Scientist: The target is NADH dehydrogenase subunit E from Roseobacteraceae.

Target sequence: MIRGTLASLGLVAALAGCETTTAGGGTITPEMRQDYLAAVASVGCVLRDERQYGAVDFQAGLTREQTVAITSGYVARGKAQRVDDGNSIRITTGPCAA

Starting minibinder: NHPHPGDTPAEARRRRELRADLKILRIALFRELKANGQEAAERLLAEAARELAEEYRDAPAIFDELIGDNRRDFATLVRRLN

This is the structural model for those sequences.
Amino acid sequence: MIRGTLASLGLVAALAGCETTTAGGGTITPEMRQDYLAAVASVGCVLRDERQYGAVDFQAGLTREQTVAITSGYVARGKAQRVDDGNSIRITTGPCAA
Amino acid sequence: NHPHPGDTPAEARRRRELRADLKILRIALFRELKANGQEAAERLLAEAARELAEEYRDAPAIFDELIGDNRRDFATLVRRLN
Repeated sequence: MIRGTLASLGLVAALAGCETTTAGGGTITPEMRQDYLAAVASVGCVLRDERQYGAVDFQAGLTREQTVAITSGYVARGKAQRVDDGNSIRITTGPCAA
Repeated sequence: NHPHPGDTPAEARRRRELRADLKILRIALFRELKANGQEAAERLLAEAARELAEEYRDAPAIFDELIGDNRRDFATLVRRLN
């Protein structure tokens, strides 16, 4: 006689560790934040118009949605402030803290 | 920044390395564009692309893909600044 052992091991939910960027603020990584801060510093730590945003997107390799998401996160955490009657954002953390 | 299904470990390493090189190039391209204009930045891109093509001759498909992305993103930047 062959005795079968039923292995009813629960499936460990596979956490697929994919770095996925989606519209509307997908996963933002620490590397992306570092690249963002370096790019923002290179344009003077103030995001005023398309010239600064475009430079940050390009230099950091970010989509506009990602750039906006990172910026909003820093504002929410008090590491960036609205200036010029809310028309511009000054970043005050990382290289911009000096 | 997407994972590429089907990359071998060697291909994944070369892709990461080229992305790092292109990050440096993007900073230099923006500085050149601002300082000396679009034509000068395009010359810098062409020269860097030739150098990187030689450096990545072992991974030509990865090179062609990522340099193409870089050229498209640069064209977008130029349009945004105009």

Colleague: All the structures and changes in binding here are computed predictions, not measurements.

Scientist: The binder's Phe74, in helix 3, rests against the target's Phe58. What does F74I do?

Colleague: Predicted affinity falls sharply, so the starting design remains our baseline. The variant cannot be placed reliably on the target. Perhaps the smaller, branched isoleucine cannot replace the contact between two aromatic rings.

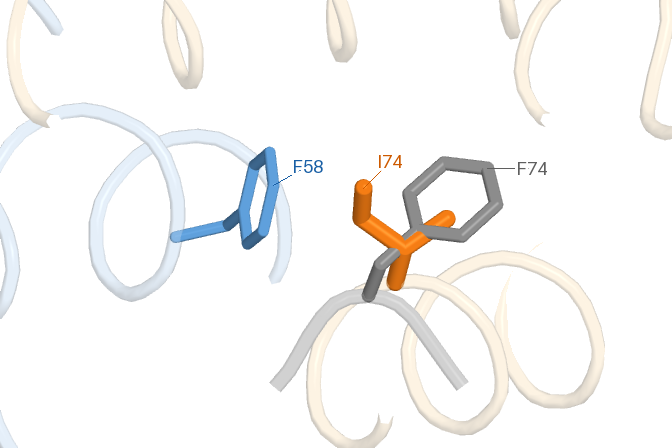
F74I laid onto the earlier pose near target Phe58, with the old side chain gray, the new one orange and target residues blue. Dashes in these pictures mark polar contacts in a single prediction; a bond that most other predictions lack is treated as absent in the text.

Scientist: In helix 1, Phe30 touches the target's Val43, Ala55 and Gln59. What about F30Y?

Colleague: Predicted binding is much stronger, and this becomes the baseline. Tyr30 touches the same residues, so the contacts don't explain the gain. Its hydroxyl may suit the partly polar surroundings near Gln59 while its ring preserves the packing.

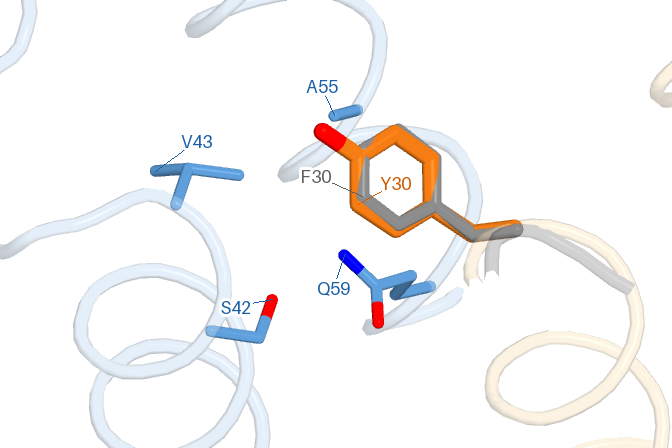
F30Y with target Ser42, Val43, Ala55 and Gln59, the old binder laid onto the new pose.

Scientist: I24F enlarges a helix 1 residue lying against target Leu6. How does it fare?

Colleague: It is expected to hurt, so Ile24 stays. Phenylalanine finds no lasting target contact and the binder shifts, suggesting that the ring fits poorly here.

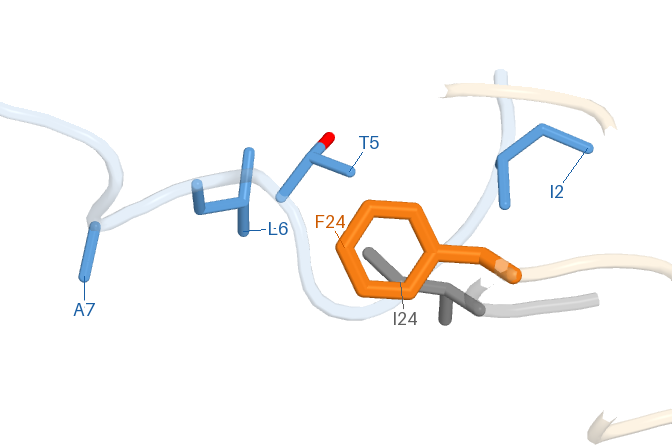
I24F with target Ile2, Thr5, Leu6 and Ala7.

Scientist: And E51F, where the binder's Glu51 in helix 2 meets target Ile2?

Colleague: Predicted affinity decreases greatly, and the edit is dropped. No reliable binding arrangement emerges. A large hydrophobic ring may be unsuitable here, but there are no contacts to confirm that.

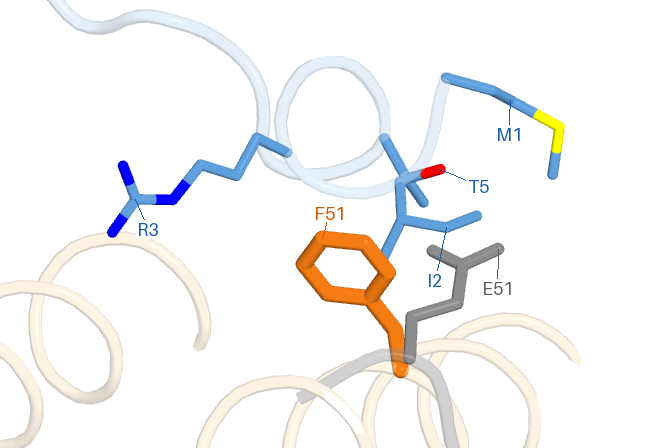
E51F laid onto the earlier pose, with target Met1, Ile2, Arg3 and Thr5.

Scientist: What happens with K34M/N70V? Lys34 in helix 1 has no regular target partner, and Asn70 in helix 3 grazes target Phe58.

Colleague: This variant is predicted to bind more tightly, and both edits join the baseline. Met34 brushes target Arg51, while Val70 only skims Phe58. Elsewhere, binder Arg26 gains contact with target Gln59, and binder Leu77 with target Gly54. The more hydrophobic pair may help the helices settle, though neither edit can be credited alone.

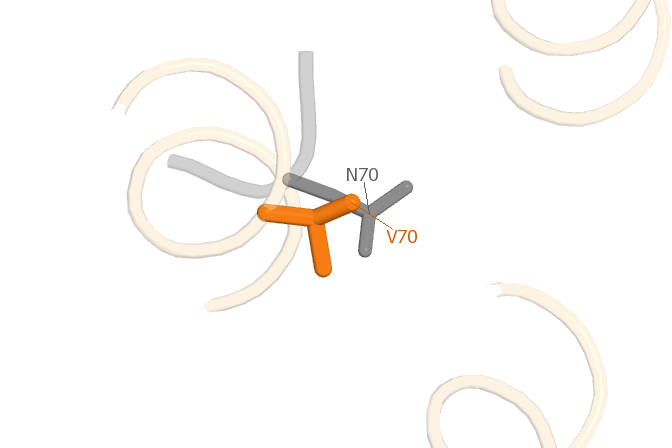
N70V, with no target residue close enough to be drawn.

Scientist: Lys23 in helix 1 forms salt bridges with the target's Glu31 and Asp35. What does K23Y give?

Colleague: Much weaker predicted binding, so the baseline holds. Tyr23 leans against Asp35, but both salt bridges are gone. Packing apparently cannot replace a positive charge beside these acids.

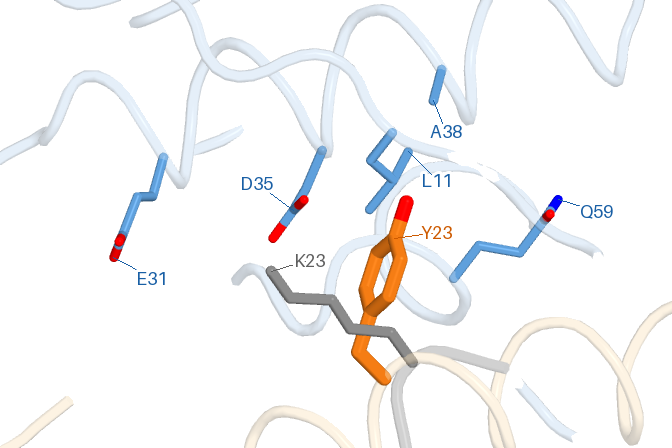
K23Y with target Leu11, Glu31, Asp35, Ala38 and Gln59.

Scientist: And K23D, replacing that same bridging lysine with an acid?

Colleague: Predicted affinity falls steeply, and Lys23 is kept. The binder's placement becomes uncertain, plausibly because aspartate turns attraction to Glu31 and Asp35 into repulsion.

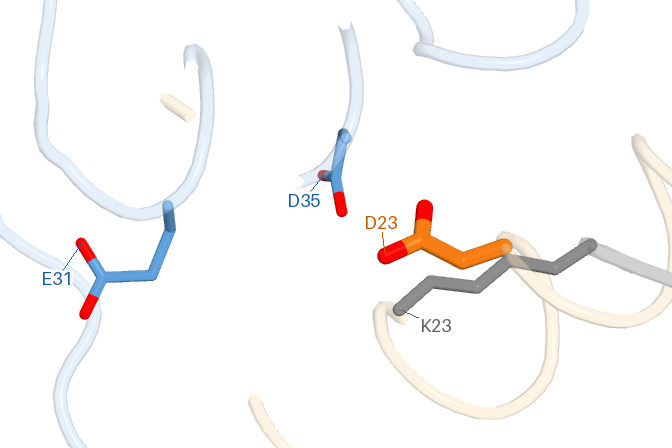
K23D with target Glu31 and Asp35.

Scientist: Ala48 in helix 2 contacts target Ile2. How does A48M compare?

Colleague: Predicted affinity is about the same, so Ala48 stays. Methionine makes no persistent target contact, which suggests that the original one contributes little.

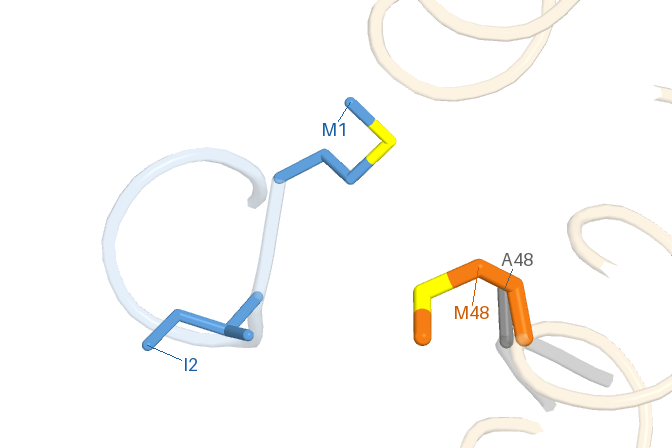
A48M with target Met1 and Ile2.

Scientist: In this baseline, binder Glu51 hydrogen-bonds to the backbone of target Ile2. What about E51R?

Colleague: Predicted binding hardly changes, and the edit isn't kept. Arginine has no steady hold on the target, so that bond seems dispensable. The earlier E51F penalty therefore probably reflects something about phenylalanine rather than the loss of glutamate.

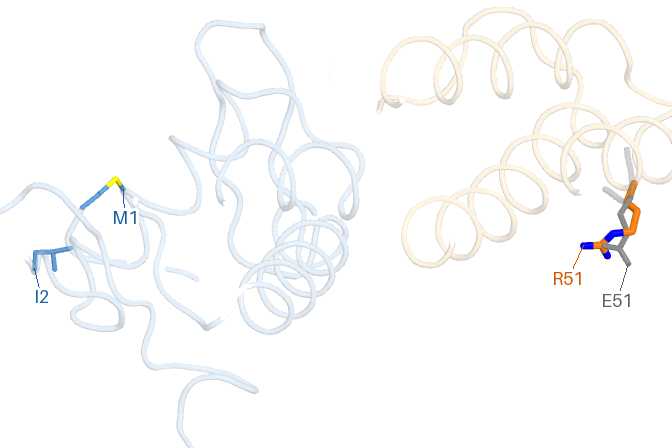
E51R with target Met1 and Ile2.

Scientist: K23N puts a neutral, polar residue where lysine pairs with target Glu31 and Asp35. What follows?

Colleague: The variant is predicted to bind far more weakly and is set aside. Asn23 hydrogen-bonds to Asp35, but the salt bridges disappear, as does binder Leu77's contact with target Gly54. Tyrosine, aspartate and asparagine together point to a need for positive charge.

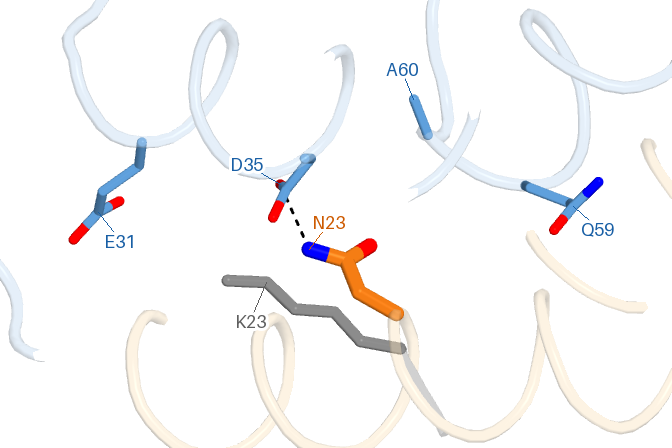
K23N with target Glu31, Asp35, Gln59 and Ala60.

Scientist: Arg26 in helix 1 hydrogen-bonds to the backbone of target Phe58 and lies against Phe58, Gln59 and Gly61. What does R26K do?

Colleague: Predicted affinity decreases sharply, so Arg26 remains. Lysine keeps the charge and still touches Phe58 and Gln59, but loses the hydrogen bond and the Gly61 contact. Arginine's longer reach and flat guanidinium group probably matter here.

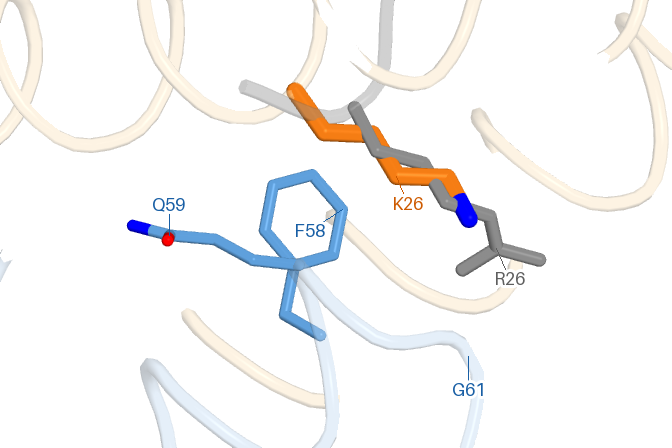
R26K with target Phe58, Gln59 and Gly61.

Scientist: How about D21S, where Asp21 in helix 1 just brushes target Leu6?

Colleague: Predicted binding is essentially level, leaving the baseline as it is. Serine has no consistent target partner, and so faint a contact was probably worth little.

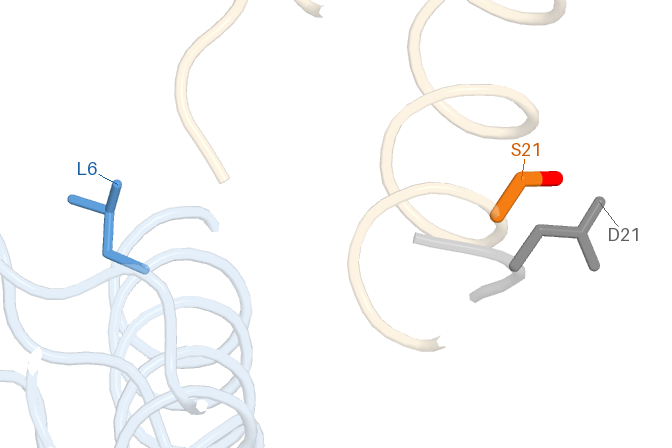
D21S with target Leu6.

Scientist: Consider L29F/R80Y. Leu29 in helix 1 touches target Phe58. Arg80 in helix 3 rests on target Glu50, forms a salt bridge with Asp57 and sits near the like-charged Arg64.

Colleague: Predicted affinity stays about where it was, and neither edit is carried forward. The binder shifts, with Phe29 against Phe58 and Tyr80 against the target's Glu50 and Gly54. Both edits could be neutral, or their effects could cancel.

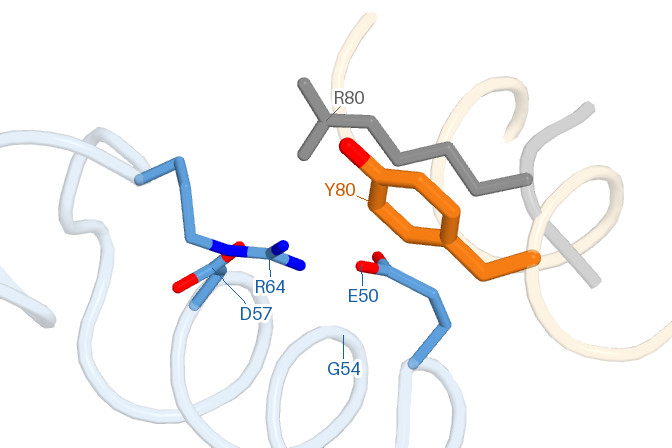
R80Y with target Glu50, Gly54, Asp57 and Arg64.

Scientist: What about R80I alone, replacing that arginine beside the target's Glu50, Asp57 and Arg64?

Colleague: Predicted affinity rises greatly, making this the baseline. Ile80 keeps the Glu50 contact and gives up the salt bridge. The binder repositions, with its Leu81 backbone regaining a hydrogen bond to target Arg51 and its Leu77 leaving target Gly54. Relief of repulsion from Arg64 may contribute, but the tyrosine variant also removes that charge without a net gain, so isoleucine's compact shape may matter too.

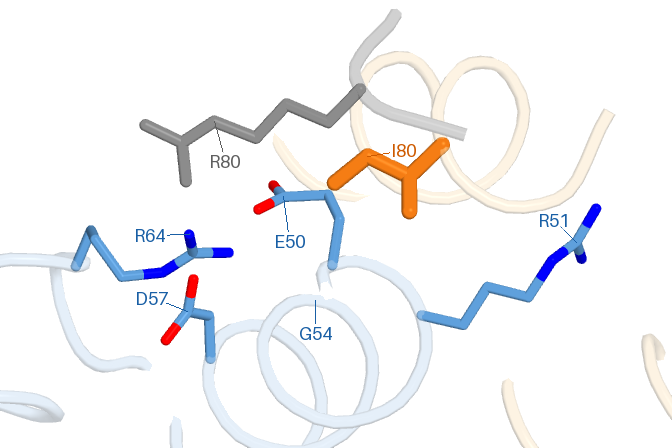
R80I with target Glu50, Arg51, Gly54, Asp57 and Arg64.

Scientist: Besides making that backbone bond, Leu81 in helix 3 nestles against target Arg51. What does L81K do?

Colleague: Predicted binding is weaker, so Leu81 stays. The binder moves and Lys81 keeps neither interaction. Its positive charge is probably unwelcome beside the arginine.

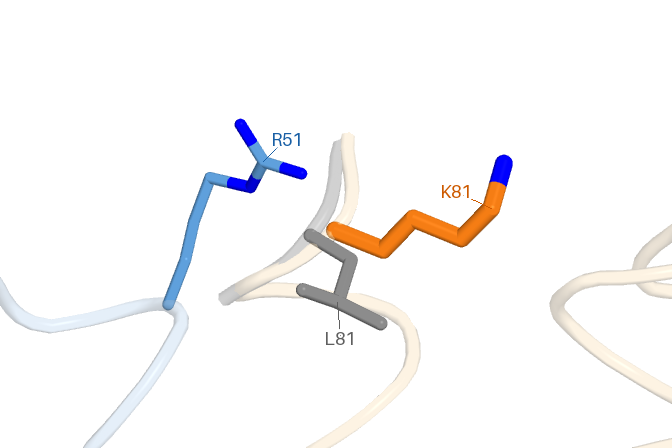
L81K with target Arg51.

Scientist: Ala12 in helix 1 has no stable contact with the target. And A12Q?

Colleague: There is little change in predicted affinity, and the baseline stands. Although the pose shifts, glutamine finds no lasting partner either, consistent with a position outside the interface.

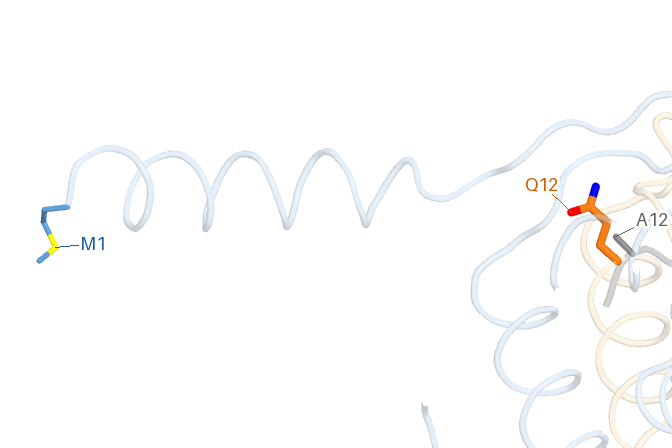
A12Q with target Met1.

Scientist: A12L/F74D changes that same alanine along with the phenylalanine resting on target Phe58. What is the result?

Colleague: The pair is expected to hurt badly, and both edits are dropped. Leu12 has no steady target contact, while Asp74 still meets Phe58 in an altered pose. A charge against that ring is the likelier cause, given the sensitivity seen with F74I, but this variant doesn't separate the edits.

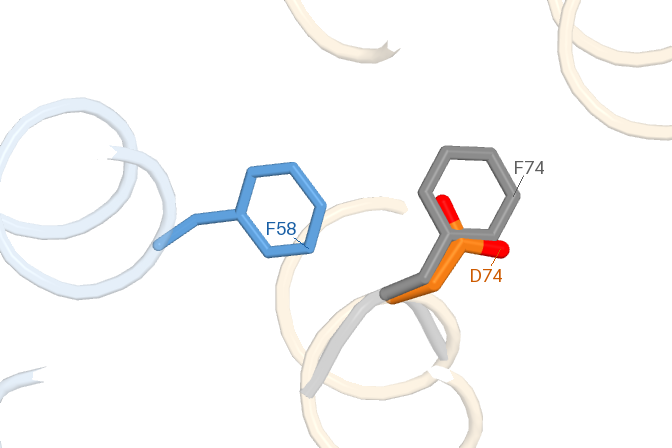
F74D with target Phe58, the old binder laid onto the new pose.

Scientist: Pro3 sits in a binder loop without a regular target contact. How does P3V fare?

Colleague: It is predicted to bind about as tightly as the baseline, so Pro3 remains. The pose changes, but valine doesn't engage the target either, which probably explains the indifference.

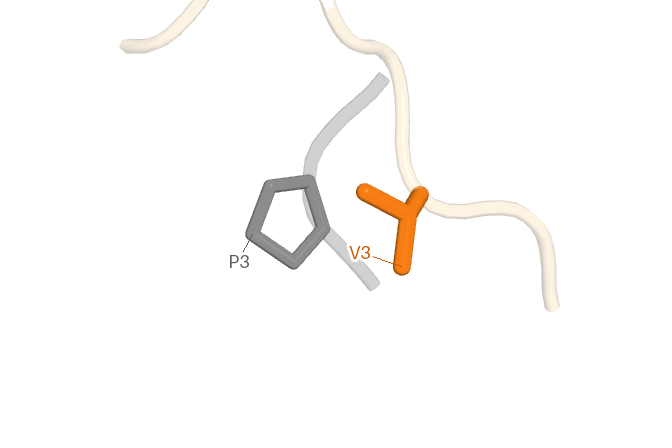
P3V, the old binder laid onto the new pose, with no target residue close enough to be drawn.

Scientist: Which design comes out best overall?

Colleague: The one carrying F30Y/K34M/N70V/R80I, which has a confidently modelled interface and far stronger predicted binding than the start.

Its sequence: NHPHPGDTPAEARRRRELRADLKILRIALYRELMANGQEAAERLLAEAARELAEEYRDAPAIFDELIGDVRRDFATLVRILN

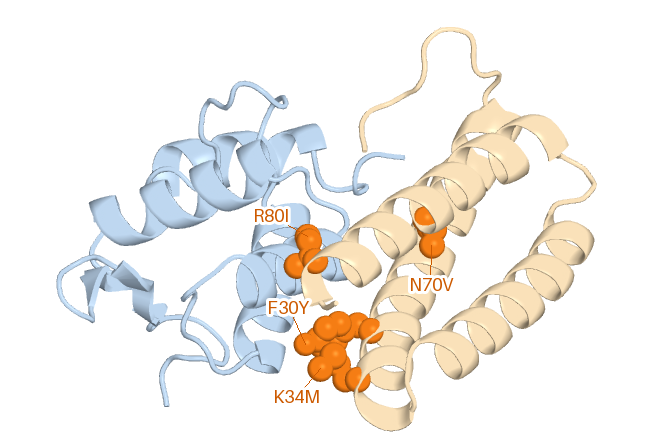
The whole final complex, with the target pale blue, the binder pale orange and side chains that differ from the start as orange spheres.

Scientist: So what does this target want from a binder?

Colleague: The predictions favor surrounding target Phe58 with helices 1 and 3, using the binder's Arg26, Leu29, Asp73, Phe74 and Leu77. Position 74 appears to prefer an aromatic ring, and position 26 an arginine that reaches the target backbone. Binder Lys23 supplies positive charge to target Glu31 and Asp35, while tyrosine at position 30 suits the surface at Ala55 and Gln59. The aliphatic Ile80 and Leu81 are favored against target Glu50 and Arg51, and binder Met34 and Val70 are supported only as a pair.

The predictions argue against removing the positive charge at binder position 23, using lysine at 26 or 81, putting isoleucine or probably aspartate at 74, and introducing phenylalanine at 24 or 51. Edits at 3, 12, 21 and 48, away from the main contacts, bring no predicted gain.